An arginine projected from one helix of the target, a toll/interleukin-1 receptor domain-containing protein from Nostoc, and met the edge strand of an 89-residue minibinder. All structures and binding changes described here came from computation, and none was measured.

Target: MNEAIEVFLSYAREDEALLEELVKHLSILQRQKVIKTWYDRQVSAGAETNAEIDEHFNTARIILLLISADFLRSDDCYSTVERAMKRHKVGEARVIPVILRPVDYQGAVFTNLEPLPVDGKPVTQWTNLDAAFANVATGIRKVVEELASKNL

Starting binder: DALEEFREKLEEAIREAREGKIEVLDYFAIDIFEDEDGEIRVLLAYGEGAVTIDFDKVNPEDFDEFGRVPEEKAVELLEKFLEEVEKEL

In silico complex, binder last:
Amino acid sequence: MNEAIEVFLSYAREDEALLEELVKHLSILQRQKVIKTWYDRQVSAGAETNAEIDEHFNTARIILLLISADFLRSDDCYSTVERAMKRHKVGEARVIPVILRPVDYQGAVFTNLEPLPVDGKPVTQWTNLDAAFANVATGIRKVVEELASKNL
Amino acid sequence: DALEEFREKLEEAIREAREGKIEVLDYFAIDIFEDEDGEIRVLLAYGEGAVTIDFDKVNPEDFDEFGRVPEEKAVELLEKFLEEVEKEL
């Protein structure tokens, strides 16, 4: 039986509202059990927070990096980027940069990866945010489809 | 403005599909999502124009688990979105 592809979202706290909008655009894939998204706000009361984060990070097949200036200046987010790129290079996970807000990220370790939305246009620079998130969701679906491909 | 470009692209894609061109849905981003009220919506986007309709107003059985629609159903889907774009113009 195929299990849902786990998607880990790494984000800066300042971007929580944009993350929540992105997750709405992934909701049907979650309802169909094609993917399972996880991010820090899903930790339940009483759970071991760091251990639970590491568990989801280490099992994720897709890692979304929600890029903004706040993300890049956060030591925790930067550590996550380095860990994610190691898993990406050995084929354990697909890392996808999602450019939320305008930022100069030249020189970042993920610069060679194809970003979303198309051409790396920051989500907040689109005149229609729904169109921006639809573009991001379409790109994620294509990756999910690739990873879920069956021997048919 | 953006909606007029969207309408023109929809008309072009429908015409091309009727002439036998495949993969006309690749011109667009298609998104299925849950709104604030828990209702499932379908969004079609081109460029910076986007329009939503209720999932029940399309044929839900035409969408696979990845949200794709078969090519033979492309015209039917695009025509429903063209109607919605026309209402917003």
């Amino acid at each position: 039986m195929n299990e849902a592809i786990e998607v880990f979202l790494s984000y800066a706290r300042e971007d929580e509202a944009l993350l929540e909008e992105l997750v709405k655009h992934l909701s049907i894939l979650q309802r169909q059990k094609v993917i399972k998204t996880w991010y820090d706000r899903q930790v339940s009361a009483g759970a071991e927070t760091n251990a639970e984060i590491d568990e989801h990070f280490n099992t994720a097949r897709i890692i979304l990096l929600l890029i903004s200036a706040d993300f890049l200046r956060s030591d925790d987010c930067y550590s996550t980027v380095e860990r994610a790129m190691k898993r990406h290079k050995v084929g354990e996970a697909r890392v996808i940069p999602v450019i939320l807000r305008p930022v100069d990220y030249q020189g970042a370790v993920f610069t060679n990866l194809e970003p979303l939305p198309v051409d790396g246009k920051p989500v907040t620079q689109w005149t229609n945010l729904d169109a921006a998130f639809a573009n991001v969701a379409t790109g994620i679906r294509k990756v999910v489809e690739e990873l879920a491909s069956k021997n048919l | 403005d953006a909606l007029e470009e969207f309408r023109e692209k929809l008309e072009e894609a429908i015409r091309e599909a009727r002439e036998g061109k495949i993969e006309v849905l690749d011109y667009f981003a298609i998104d299925i999502f849950e709104d604030e009220d828990g209702e499932i919506r379908v969004l079609l986007a081109y460029g910076e124009g986007a329009v939503t309709i209720d999932f029940d107003k399309v044929n839900p059985e035409d969408f696979d688990e990845f949200g794709r629609v078969p090519e033979e159903k492309a015209v039917e889907l695009l025509e429903k979105f063209l109607e919605e774009v026309e209402k917003e113009l």

That arginine, R141, hydrogen-bonded to the backbone of binder I30 and I32 and formed a salt bridge with binder D31. To one side, binder E48 reached target K121, W126 and T127. To the other, binder F66 lay against target V34, V144, E145 and A148. Each step made swaps in the binder and was compared with the parent, the best design up to then.

Step 1, A29->E + F33->Y + E65->R, was disfavored by the calculation. In the parent, these positions had packed on target A134, H25 and V34, respectively. A charge beside the nonpolar A134 may have been costly, but the variant could not be placed reliably on the target, so the cause stayed open.

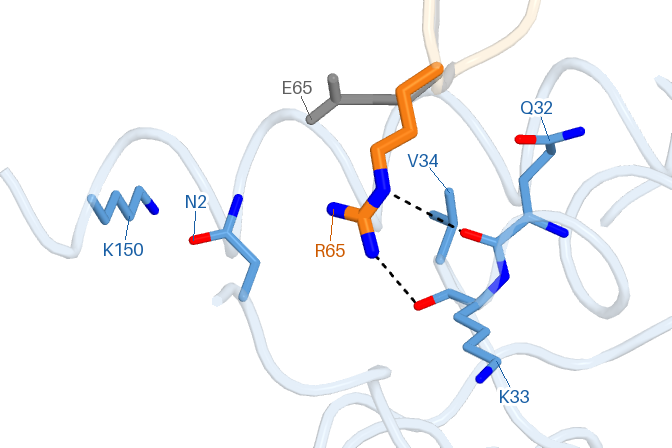
E65->R near target Q32, K33 and V34, with the old side chain gray, the new one orange and target residues blue. The close-ups each come from a single predicted structure, whose polar contacts are dashed; a bond that most other predictions lack is treated as absent in the text.

In step 2, I32->L + L43->M was predicted to destabilize the complex. I32 had rested on target I28, and L43 on target D130. Both swaps preserved hydrophobicity while altering branching, which suggested that shape mattered, although no trustworthy pose emerged to confirm it.

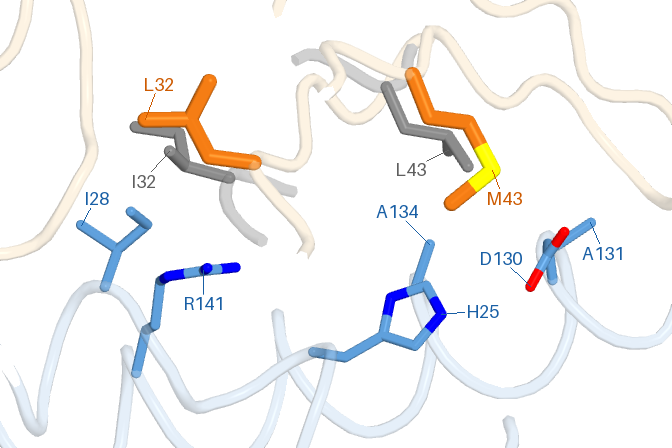
I32->L + L43->M among target H25, I28, D130 and R141.

F33->H + E34->P, step 3, was strongly disfavored. F33 had packed on target H25, while E34 had bonded through its backbone to target S27 and paired with target R31. Proline lacks both a charge and a backbone NH, a plausible liability in an edge strand, though the new binding geometry was uncertain.

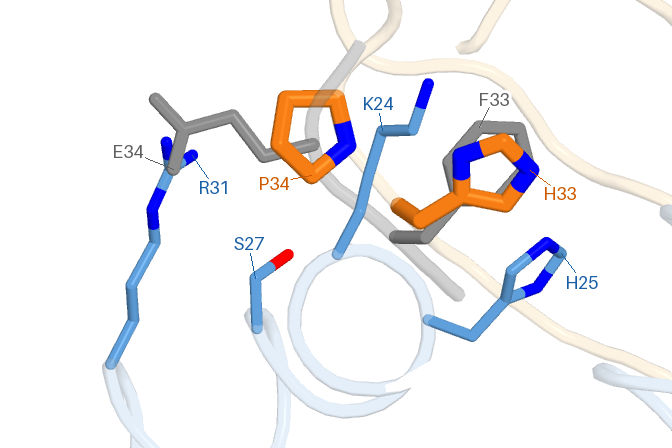
F33->H + E34->P beside target K24, H25, S27 and R31.

Step 4 combined G38->N + L43->Y + F66->L, and the predicted destabilization was large. G38 had made no steady contact. Tyrosine added bulk where L43 had met target D130, and leucine replaced the ring lying on target V34 and V144. Without a dependable pose, no single swap could be blamed.

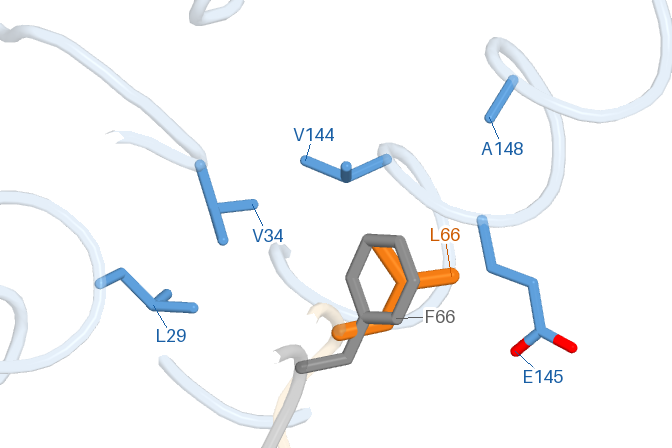
F66->L with target L29, V34, V144, E145 and A148.

The calculation strongly favored step 5, A29->W + I40->L + G49->E. The broad indole of W29 reached target W126 and N135, where alanine had touched only A134. L40 packed on target R31, which isoleucine had only grazed, and E49 settled against target T127. Elsewhere, binder G38 gained a backbone hydrogen bond to R31, and binder E48 added packing on target K121 and a backbone bond with N128, while binder D31 lost its packing on target H25. The wider contact probably explained the gain, and all three swaps passed into the new parent.

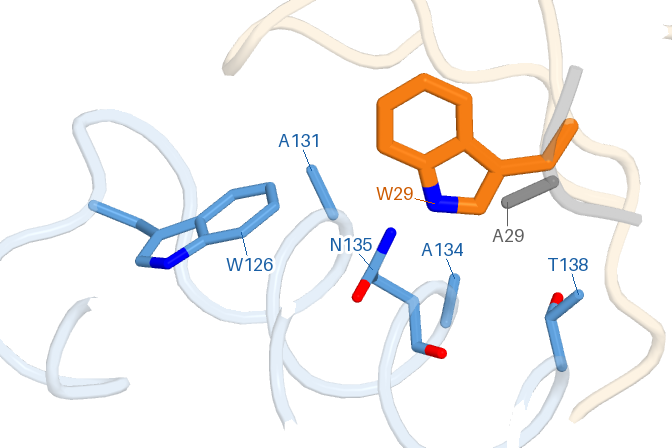
A29->W with target W126, A134 and N135.

W29->S + L40->I + N59->D, in step 6, was predicted to destabilize the complex. Serine was too short to reach target W126 and N135, I40 drew back from target R31, and the G38 bond to R31 disappeared. Position 59 made no steady contact in either form. Undoing these contacts supported the joint value of W29 and L40 without separating them.

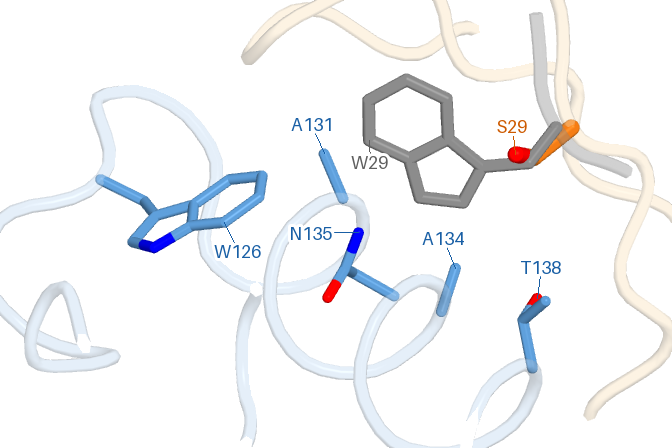
W29->S near target W126, A134 and N135.

Step 7, E36->D + E48->Y, was heavily disfavored. D36 gained a salt bridge with target K24 but approached the like charge of target E21. Y48 still packed on target K121 and W126, yet gave up the salt bridge to K121, the bond with N128 and part of the hydrogen bonding to T127. Binder F33 gained contact with target D130, and binder A45 left target A131. Packing apparently could not replace the carboxylate's polar interactions.

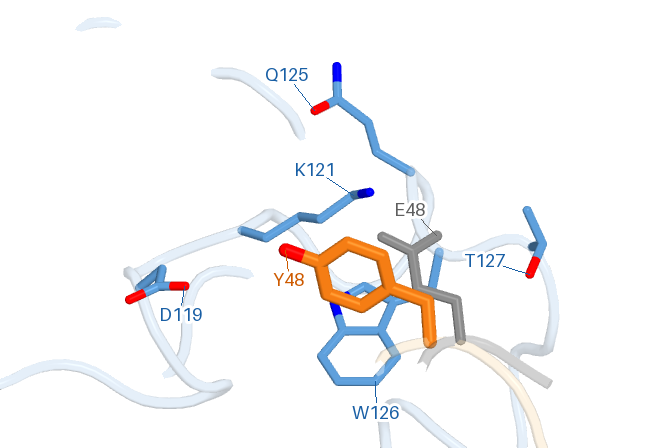
E48->Y beside target K121, W126 and T127.

For step 8, W29->F + E34->L + F66->H, the model predicted a marked destabilization. The swaps shrank the ring facing target W126, removed the acid paired with target R31, and put a polar ring where F66 had met a largely nonpolar patch. Any could have contributed, and the pose was too uncertain to tell.

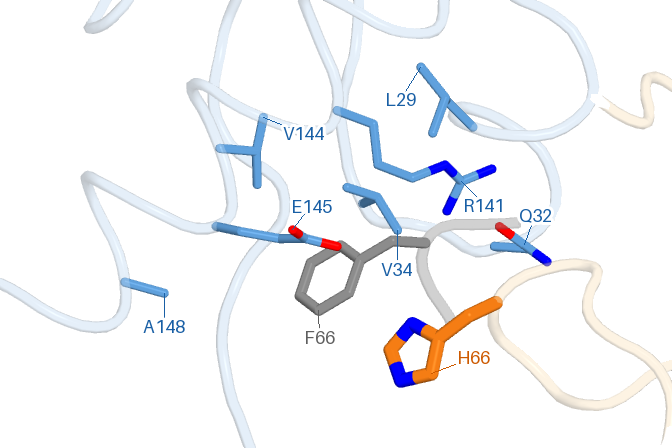
F66->H among target L29, V34, V144 and A148.

In step 9, the calculation disfavored E36->K + E49->Y + F66->L. Position 36 remained at the fringe of target K24, and Y49 traded packing on target T127 for a glancing contact with A131. L66 packed on target L29, V34 and E145 and bonded through its backbone to R141, but lost M1, V144 and A148. Leucine seemed to cover this patch less fully than phenylalanine.

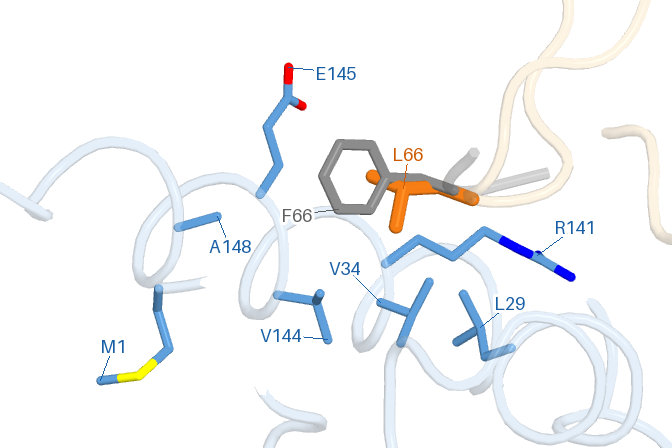
F66->L with target M1, L29, V34, V144 and A148.

E34->D + E48->N was predicted to destabilize the complex in step 10. D34 preserved the links to target K24, S27 and R31. N48 hydrogen-bonded to target K121, but its neutral amide formed no salt bridge, and the packing on W126 and hydrogen bonds to T127 were gone. Position 48 was therefore the likelier source of the loss.

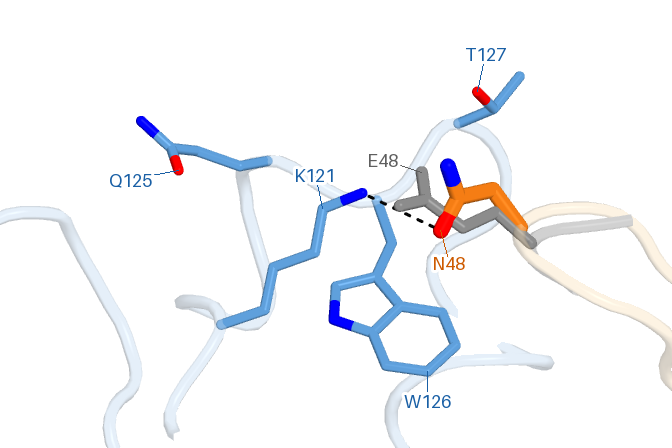
E48->N near target K121, W126 and T127.

Step 11 introduced I30->L + E48->S + E49->V and was strongly disfavored. Position 30 only brushed target T138 and R141, before and after. S48 retained hydrogen bonding to target T127 but no longer engaged K121, W126 or N128, and V49 lost its packing on T127. The shorter side chains evidently left this target loop poorly held.

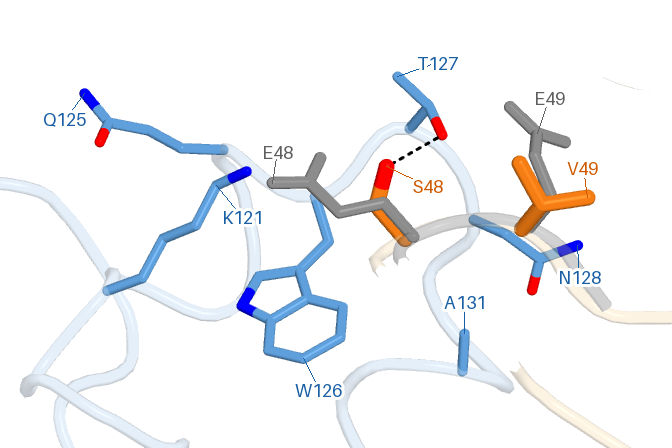
E48->S + E49->V along target K121, W126, T127 and N128.

With E36->F + E48->R, step 12, the complex was predicted to be far less stable. E36 had scarcely reached target K24, whereas E48 had paired with target K121. Repulsion between arginine and that lysine was a reasonable inference, though the model found no reliable placement for the variant.

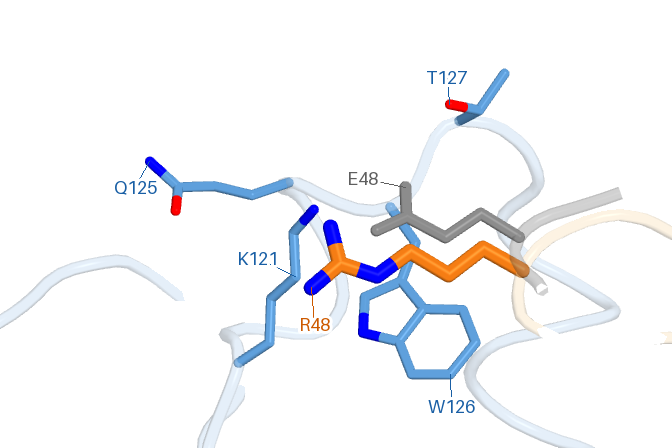
E48->R, laid onto the parent's pose, with target K121, W126 and T127.

The swaps of step 13, I30->K + A50->T, were sharply disfavored. I30 had lain near target R141, an unwelcoming neighbor for lysine, and A50 had fitted against target A131, where a branched side chain might crowd. Both explanations remained tentative because the pose was unresolved.

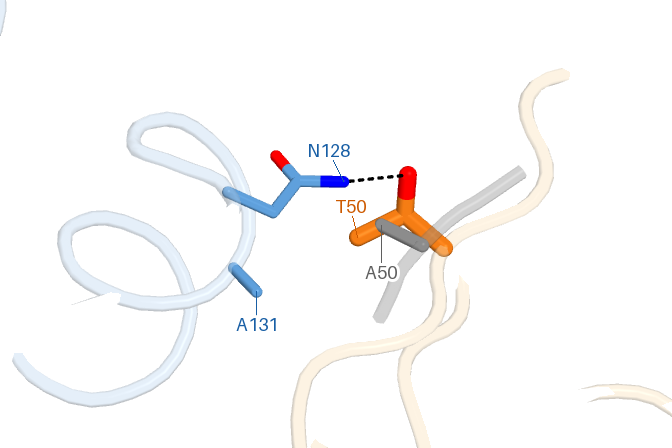
A50->T beside target N128 and A131.

Step 14, E65->V + R68->W, was predicted to stabilize the complex. R68 had formed a salt bridge with target E145. W68 hydrogen-bonded to that same residue and also spread over target T138, R141 and K142, whose side chains offer hydrocarbon surface to a flat ring. Position 65 touched the target only lightly in either form, so tryptophan probably contributed more. Both swaps were carried forward.

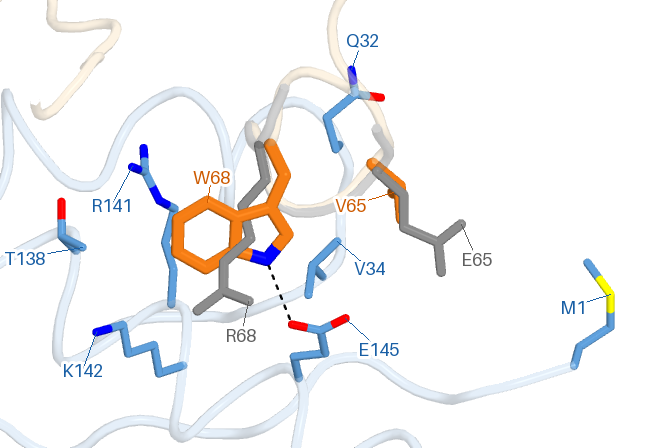
R68->W + E65->V with target Q32, V34, T138, R141, K142 and E145.

The calculation disfavored I30->L + L40->S in step 15. L30 kept the backbone bond to target R141, and binder F66 gained one. S40 replaced packing on target R31 with a hydrogen bond, which perhaps repaid too little of the lost nonpolar contact.

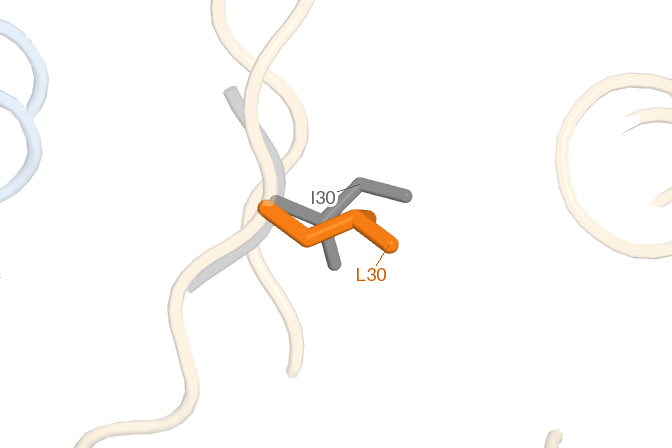
I30->L, with no target residue near enough to be drawn.

In step 16, E34->D + E49->R was favored by the calculation and became the parent. D34 kept the backbone bond with target K24, the packing on S27 and the salt bridge with R31. R49 gave up a hydrogen bond to target T127 and only skimmed A131. These contacts did not explain the gain.

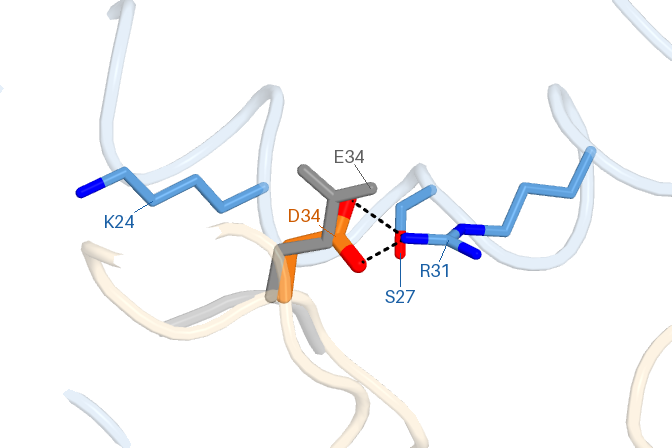
E34->D with target K24, S27 and R31.

This design was the best overall, with a confidently modelled interface and much stronger predicted binding than the start. It carried A29->W + E34->D + I40->L + G49->R + E65->V + R68->W.

Final binder: DALEEFREKLEEAIREAREGKIEVLDYFWIDIFDDEDGELRVLLAYGERAVTIDFDKVNPEDFDVFGWVPEEKAVELLEKFLEEVEKEL

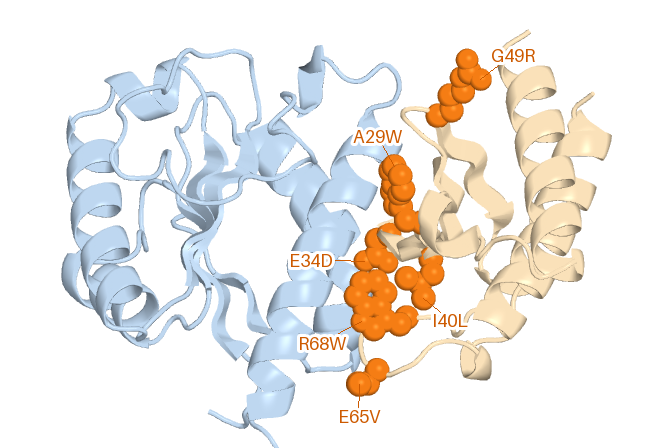
The whole final complex, with the target pale blue, the binder pale orange and side chains that differ from the start as orange spheres.

Taken together, the predictions favored an edge strand flanked by large aromatic side chains: binder W29 against target W126 and N135, F66 on the patch around target V34 and V144, and W68 across target T138, R141 and K142. They favored keeping glutamate at 48 for target K121 and T127, and either acid at 34 with leucine at 40 for target R31. Binder D31, paired with target R141, was never varied. The favored designs also retained binder I30, I32, F33, L43 and A50.

The changes to avoid, on these predictions, were replacing E48, removing the charge at 34, shrinking the side chains at 29, 40 or 66, and placing lysine at 30 or threonine at 50. Because every swap came with others, each preference remained an inference from combinations.